Minibinder design against cyanobacterial CheW

A tryptophan on a β-strand of the target, the CheW protein from Cyanobacteriota, was the most distinctive residue of this site. Around it lay leucine, valine and methionine side chains, bordered by a proline-rich loop and a helical stretch near the C-terminus. The binder was a helical protein of 64 residues. All structures and effects on binding described here were computed, not measured.

Target sequence: MNSAEIETRPGERYLKFYLAEQIPAILAMEYVQEVLMIPARRITPMPNMPECVVGLLNHRNRVLWVVDLAQILSLQPLDHNISQYNVILIQAQQMTLGLLVPEVNGVKYFTPDLVQSSKELVTSALIPFLHGCIVQEQELILVVNAEAILLAPALYRK

Starting binder sequence: NKEFEFTEEDLKDFNEEEKKLIRRREKVLIEFYKESDYSEKEFKQVIDDFLLLMRLAIISDRKQ

Modelled complex:
């Protein structure tokens, strides 16, 4: 592929999803290994783990840790009364981790220059987990940093 | 059993409080395995991923 074709691309690919309270978010597709919709009963809870660590999921002969992304971001936790979960499997730092989210919307394209600083647009608790935000059509879209999620203190602390 | 316990080499980069936390959760995971239908290969993946997750989160948190 030559450089001219790269320059005509509509932008980078992101997975768009929603967090609690209809908060839109995106995650770079390069980190997304797979998106699943699974029955809640398929996740085996583990005792004495941090609250954001929901448990273990068997998938394709692998056993994966799954976490509530909203809790890592200090947002409203995922509703535990739902019968099915959306799980975004991310791969980074030689780790595959399942992120539970309320809703996934599919792949969207955004140019990198649309991403602006999240400072003063979001709470300070969110800033370490974001590359920034996109403001488009009166929507504030969180650009989630997948590598930062794997480094979250919530994953080992209470 | 002992094949799933972290060695001292596995934990060499952690301080005493961090090791105590990791050992506590290690015990919980091994007890879970004993009552589970997981194969040794499957559970080895679980425990190795757990250690990696702890390492990434703890080491990053120290930079604060």
């Amino acid at each position: 592929m030559n450089s001219a074709e790269i320059e005509t691309r509509p932008g980078e690919r992101y997975l768009k999803f929603y967090l609690a309270e209809q908060i839109p978010a995106i995650l770079a597709m390069e980190y997304v290994q797979e998106v699943l919709m699974i029955p809640a009963r398929r996740i085996t809870p583990m005792p004495n783990m941090p609250e954001c660590v929901v448990g273990l999921l068997n998938h394709r002969n692998r056993v994966l840790w799954v976490v509530d992304l909203a809790q890592i971001l200090s947002l409203q936790p995922l509703d535990h009364n739902i019968s099915q979960y959306n799980v975004i499997l991310i791969q980074a730092q030689q780790m595959t981790l399942g992120l539970l989210v309320p809703e996934v919307n599919g792949v969207k394209y955004f140019t990198p220059d649309l991403v602006q600083s999240s400072k003063e647009l979001v709470t300070s608790a969110l800033i370490p987990f974001l590359h920034g935000c996109i403001v488009q059509e009166q929507e504030l879209i969180l650009v989630v940093n997948a590598e930062a999620i794997l480094l979250a203190p919530a994953l080992y602390r209470k | 059993n002992k094949e799933f316990e972290f060695t001292e080499e596995d934990l060499k980069d952690f301080n005493e409080e961090e090791k105590k936390l990791i050992r506590r959760r290690e015990k919980v995971l091994i007890e879970f395995y004993k009552e589970s239908d997981y194969s040794e290969k499957e559970f080895k993946q679980v425990i190795d991923d757990f250690l990696l997750l702890m390492r990434l989160a703890i080491i990053s948190d120290r930079k604060q």

In the starting model, R25, V28, L29 and F32 of the binder's second helix spanned the target's T44–P50 loop and its tryptophan, W65. The binder's Y38, E42 and V46 lay over the target's strands, and the rest of its third helix ran past target M95 toward L151 and Y156. Each trial made replacements in the running best and was compared with it.

Trial 1, F32L+E42R+L53K, gave a large predicted loss. The binder's F32 had rested on target T44, M46 and L56, its E42 on V63, and its L53 on M95 and L155. The variant could not be placed reliably on the target. Putting a charged lysine on a nonpolar patch was a plausible cause, but the three replacements could not be separated.

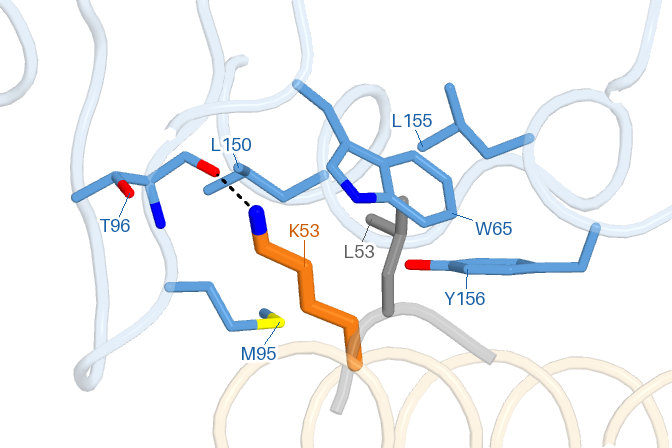
L53K near target M95, L155 and Y156, with the old side chain in gray, the new one in orange and target residues in blue. The close-ups each come from a single predicted structure, whose polar contacts are dashed; the discussion ignores those that don't recur across predictions.

Trial 2 combined F32Y+A57Q+S60Q, and the predicted loss was large. It added a hydroxyl to the ring at binder position 32 and put long polar side chains where small third-helix residues had met target Y156 and L151. Crowding may have contributed, but no dependable model of the complex emerged.

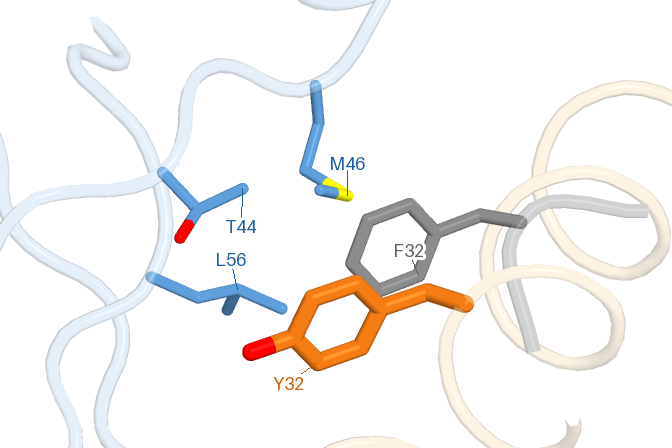
F32Y beside target T44, M46 and L56.

In trial 3, V28D produced a predicted gain and became the running best. The second-helix valine had touched target P47 and N48. Aspartate gave up P47, stayed against N48 and formed a hydrogen bond with it. A carboxylate probably suited this asparagine better than a nonpolar side chain did.

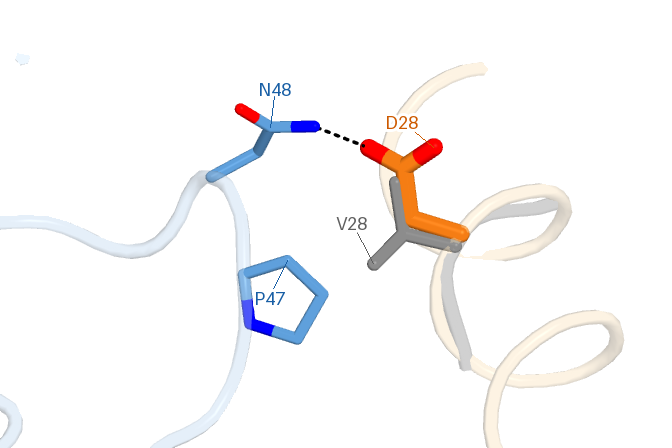
V28D beside target P47 and N48.

Trial 4 tested S60V, a large predicted loss. Both serine and valine touched target L151 from near the end of the third helix, but the binder's neighboring D61 lost contact with target P153. The branched valine may have been too bulky for so close an approach.

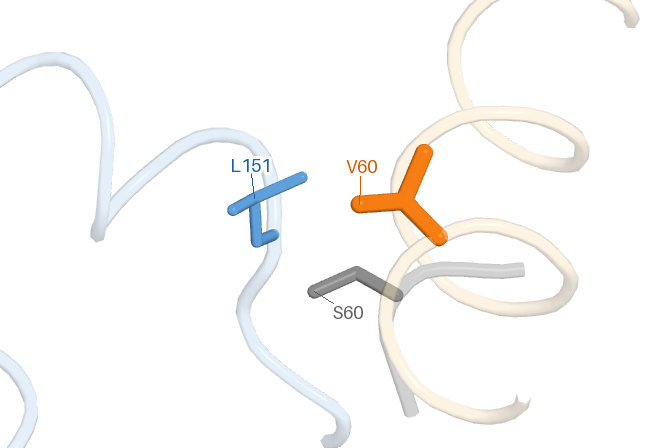
S60V next to target L151.

With L29V, trial 5 brought a large predicted loss. The second-helix leucine had lain against target W65. Valine touched M46 and M49 as well, while the binder's D28 lost its hydrogen bond to target N48. The extra neighbors did not help, perhaps because the shorter side chain made the helix settle differently.

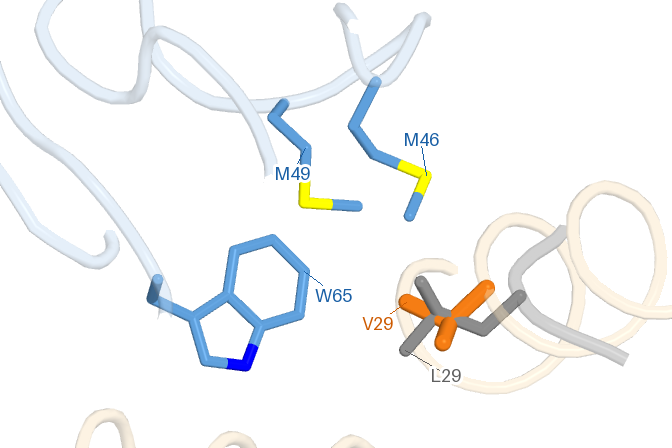
L29V among target M46, M49 and W65.

Trial 6, L56F, came out as a large predicted loss. The binder's leucine, in the third helix, had contacted target Q93 and L151. Phenylalanine kept Q93 but exchanged L151 for L150, suggesting that a rigid ring fitted this space less well than leucine.

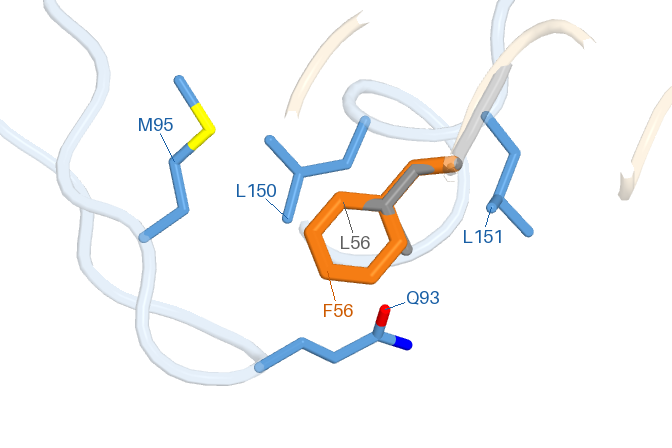
L56F near target Q93, M95, L150 and L151.

For E42P+Q45I+L53N in trial 7, the prediction was a large loss. All three lay in the third helix, where E42 had touched target V63, Q45 had touched R62 and hydrogen-bonded to the V63 backbone, and L53 had covered M95 and L155. Isoleucine cannot make that side-chain bond, and asparagine is a poor partner for nonpolar residues. With no trustworthy pose, these remained only possible causes.

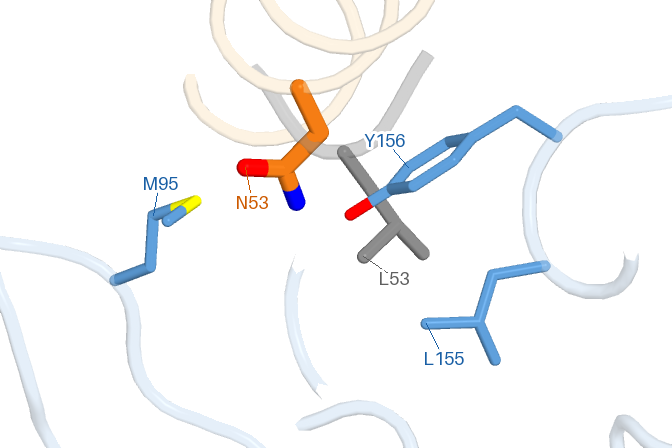
L53N near target M95, L155 and Y156.

Trial 8 made L29V+Y38A+L52A and returned a large predicted loss. It shortened the binder side chains that had met target W65, the L56/V63 pair and M95, respectively, and the binder's placement became uncertain. L29V had already been costly alone, so the alanines' share was unknown.

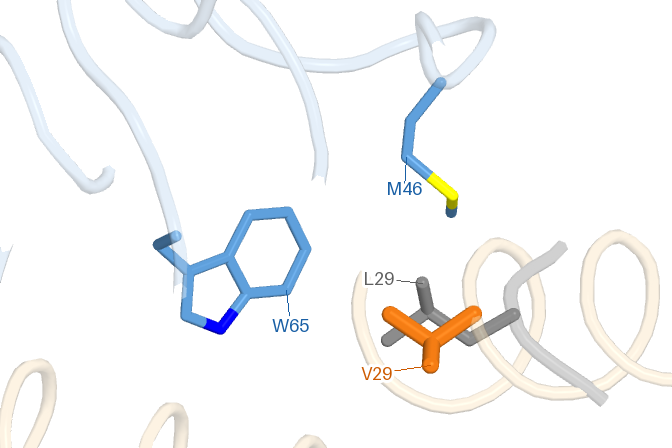
L29V near target M46 and W65.

In trial 9, L52F+I58M+D61V led to a large predicted loss. Along the third helix, F52 added target Q93 and Q94 to the leucine's M95 contact, whereas M58 lost hold of Y156. V61 still touched Y156 but lacked the aspartate's hydrogen bond to it, salt bridge with R157 and contact with P153. These losses may have outweighed the ring's wider reach.

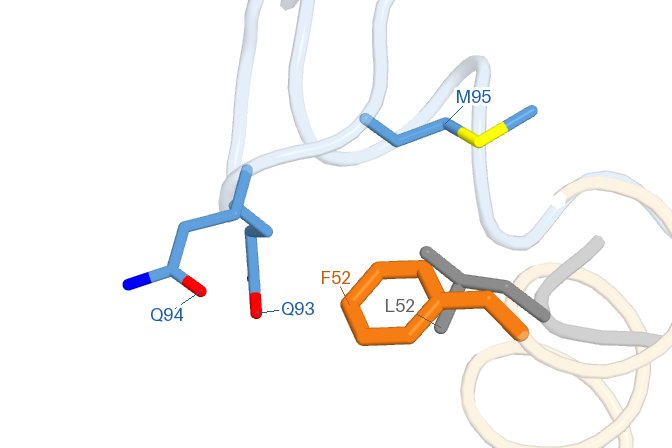
L52F beside target Q93, Q94 and M95.

Trial 10 was F32M, and it registered a large predicted loss. In the running best, the phenylalanine covered target T44 and M46, but methionine reached only M46. A broad, flat ring apparently fitted this loop better than a flexible chain of similar greasiness.

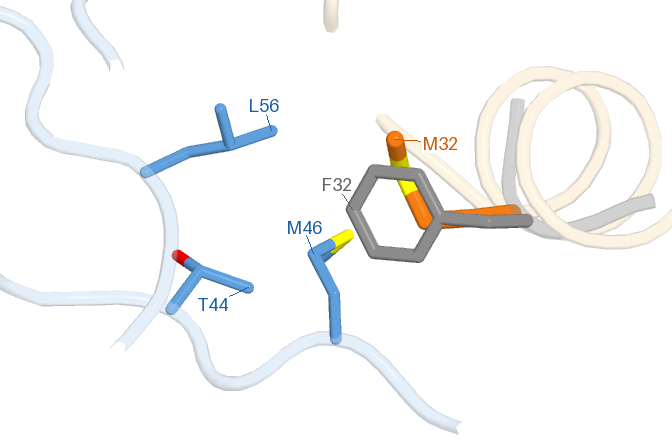
F32M near target T44, M46 and L56.

Y38T+I58V+D61S, in trial 11, resulted in a large predicted loss. It removed the binder's loop ring from target L56 and V63, shortened a side chain facing Y156, and took away the charge paired with R157. Both ends of the interface were changed at once, and no credible pose remained to show which mattered more.

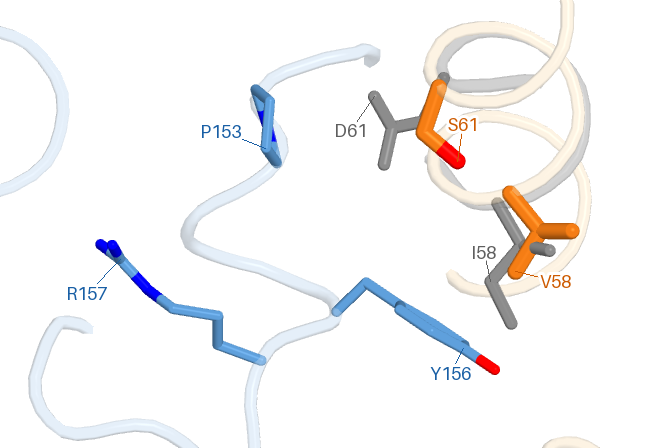
D61S and I58V near target P153, Y156 and R157.

Trial 12 introduced V46E, with a large predicted loss. This third-helix valine had nestled among target L56, V63 and W65, and its backbone had hydrogen-bonded to W65. The glutamate variant found no reliable fit, most likely because a charge is costly to bury among hydrophobic side chains.

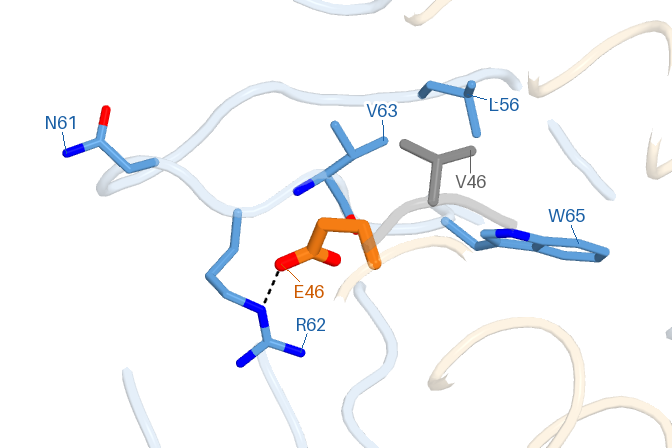
V46E near target L56, V63 and W65.

In trial 13, D61Q gave a predicted loss. Glutamine kept the contact with target P153 but lost the aspartate's interactions with Y156 and its salt bridge with R157. Nearby contacts also shifted, with the binder's L53 leaving target L155 for W65. The negative charge seemed useful at this end of the helix.

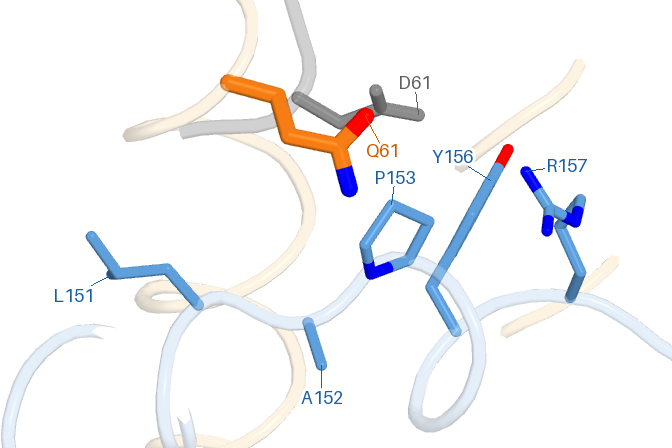
D61Q near target P153, Y156 and R157.

Trial 14 joined F6Y+Y38F+D61K, for a large predicted loss. Binder position 6, in a loop, had no lasting target contact in either form, and F38 retained the tyrosine's contacts with target L56 and V63. K61 hydrogen-bonded to Y156 but lost P153 and the salt bridge. A positive charge near target R157 was the likeliest problem, though it was not tested alone.

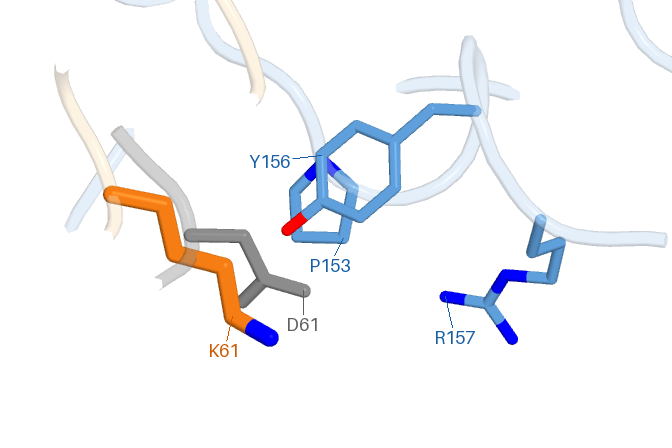
D61K near target P153, Y156 and R157.

Trial 15, R25M+E42D+I58V, showed a predicted loss. The binder's D42 and V58 kept their predecessors' contacts with target V63 and Y156. The second-helix arginine had hydrogen-bonded to the backbone of target N48 and Y156 and touched M49 and P50, whereas methionine kept only M49. Losing this link between two target segments may explain the result, despite a new salt bridge from binder D49 to target R62.

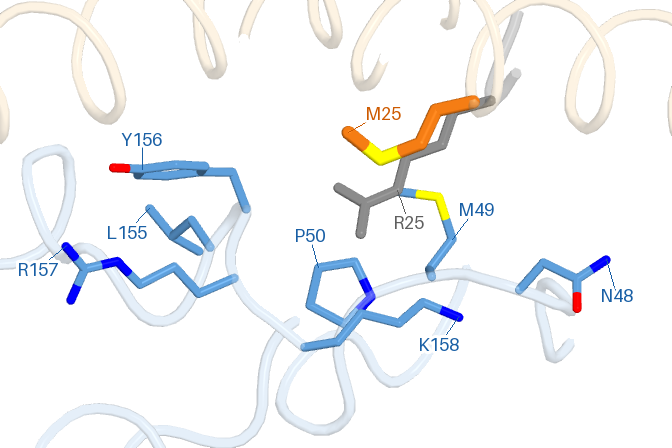
R25M near target N48, M49, P50 and Y156.

L53V followed in trial 16 and yielded a predicted loss. Valine still touched target M95 and L155, but the binder's D28 lost its hydrogen bond to N48 and its F50 left M49. The contacts gave no clear explanation, though valine is shorter than leucine and less suited to a helix.

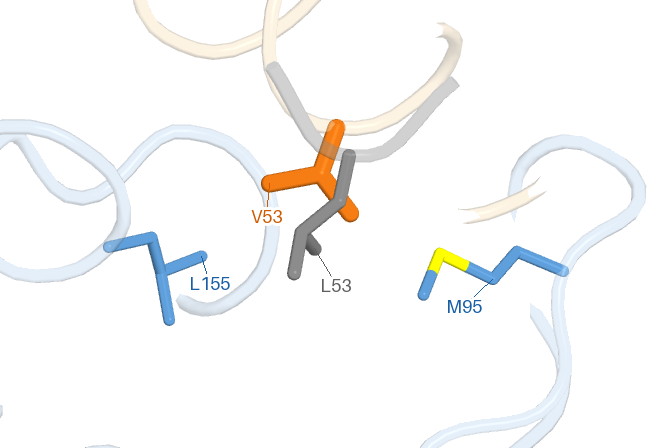
L53V beside target M95 and L155.

In trial 17, D13E+A57P+S60A delivered a predicted gain and became the running best. Binder position 13 lay in a loop with no persistent target contact. P57 kept the alanine's contact with target Y156 and added L151, which A60 touched as serine had. The backbone of binder L53 gained a hydrogen bond to Y156, R25 switched its bond from the Y156 backbone to that of R157, and D28 lost its bond to N48. Proline may have reshaped the helix end to fit the target, but no replacement could be credited individually.

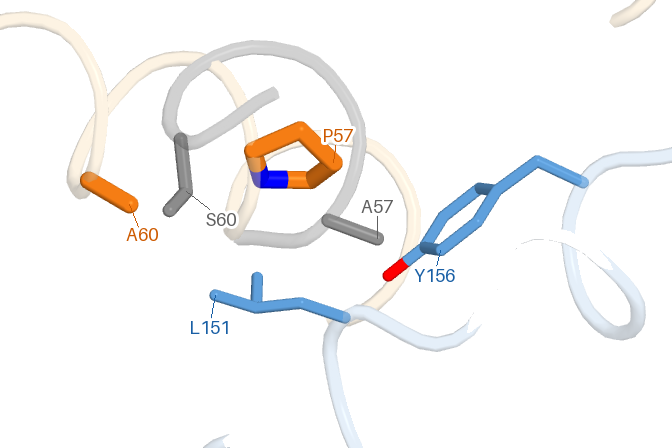
A57P and S60A beside target L151 and Y156, with the old binder laid onto the new pose.

Trial 18 tried F6Y alone, and the prediction was essentially unchanged, so it was not kept. Neither ring made a lasting contact with the target from this loop, which presumably left the added hydroxyl little to affect.

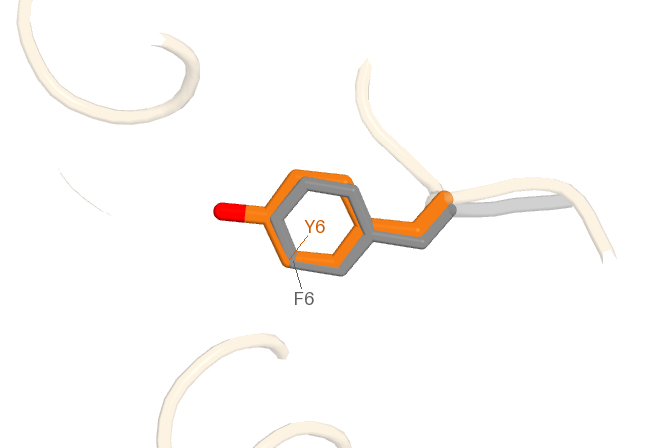
F6Y, with no target residue close enough to be drawn.

In trial 19, E31D made no appreciable predicted difference and was not carried forward. Neither acidic side chain engaged the target steadily from the second helix. New contacts appeared elsewhere, including one from binder F32 to target P47, without evident benefit.

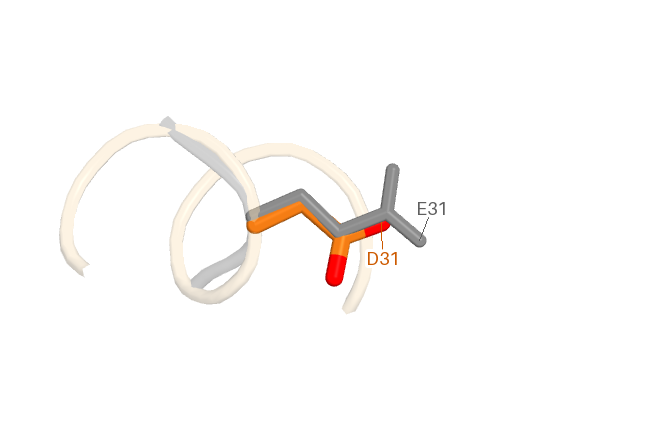
E31D, with no target residue close enough to be drawn.

The best design overall came from trial 17 and carried D13E+V28D+A57P+S60A. It was a predicted gain over the starting binder, with a confidently modelled interface.

Final binder sequence: NKEFEFTEEDLKEFNEEEKKLIRRREKDLIEFYKESDYSEKEFKQVIDDFLLLMRLPIIADRKQ

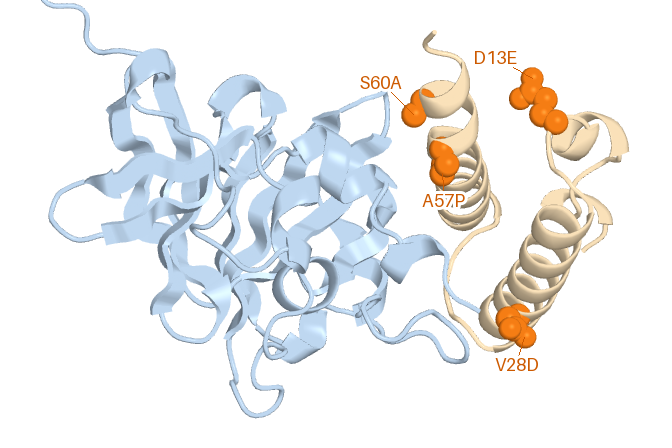
The final complex, with the target in pale blue, the binder in pale orange and side chains that differ from the start as orange spheres.

For this target, the predictions favored a closely fitted hydrophobic center. That meant binder V46 among target L56, V63 and W65, binder L29 on W65, and the ring of binder F32 against T44 and M46. Leucine was preferred at binder positions 53 and 56, facing target M95 and the C-terminal helical stretch. An aromatic ring at binder position 38 covered target L56 and V63, though it was never varied alone. Near target L151 and Y156, the compact binder pair P57 and A60 belonged to the best combination.

At the edges, the predictions favored aspartate at binder position 28 beside target N48 and, less certainly, arginine at 25 to reach the target backbone. Aspartate was also preferred at 61 near target R157, although neither its salt bridge nor the hydrogen bond from D28 featured in the final model. The changes to avoid were charge in the hydrophobic center, shortening the leucines at binder positions 29 and 53, trading the ring at 32 for a flexible chain, and added bulk at 56 or 60. Touching more target residues did not by itself improve predicted binding.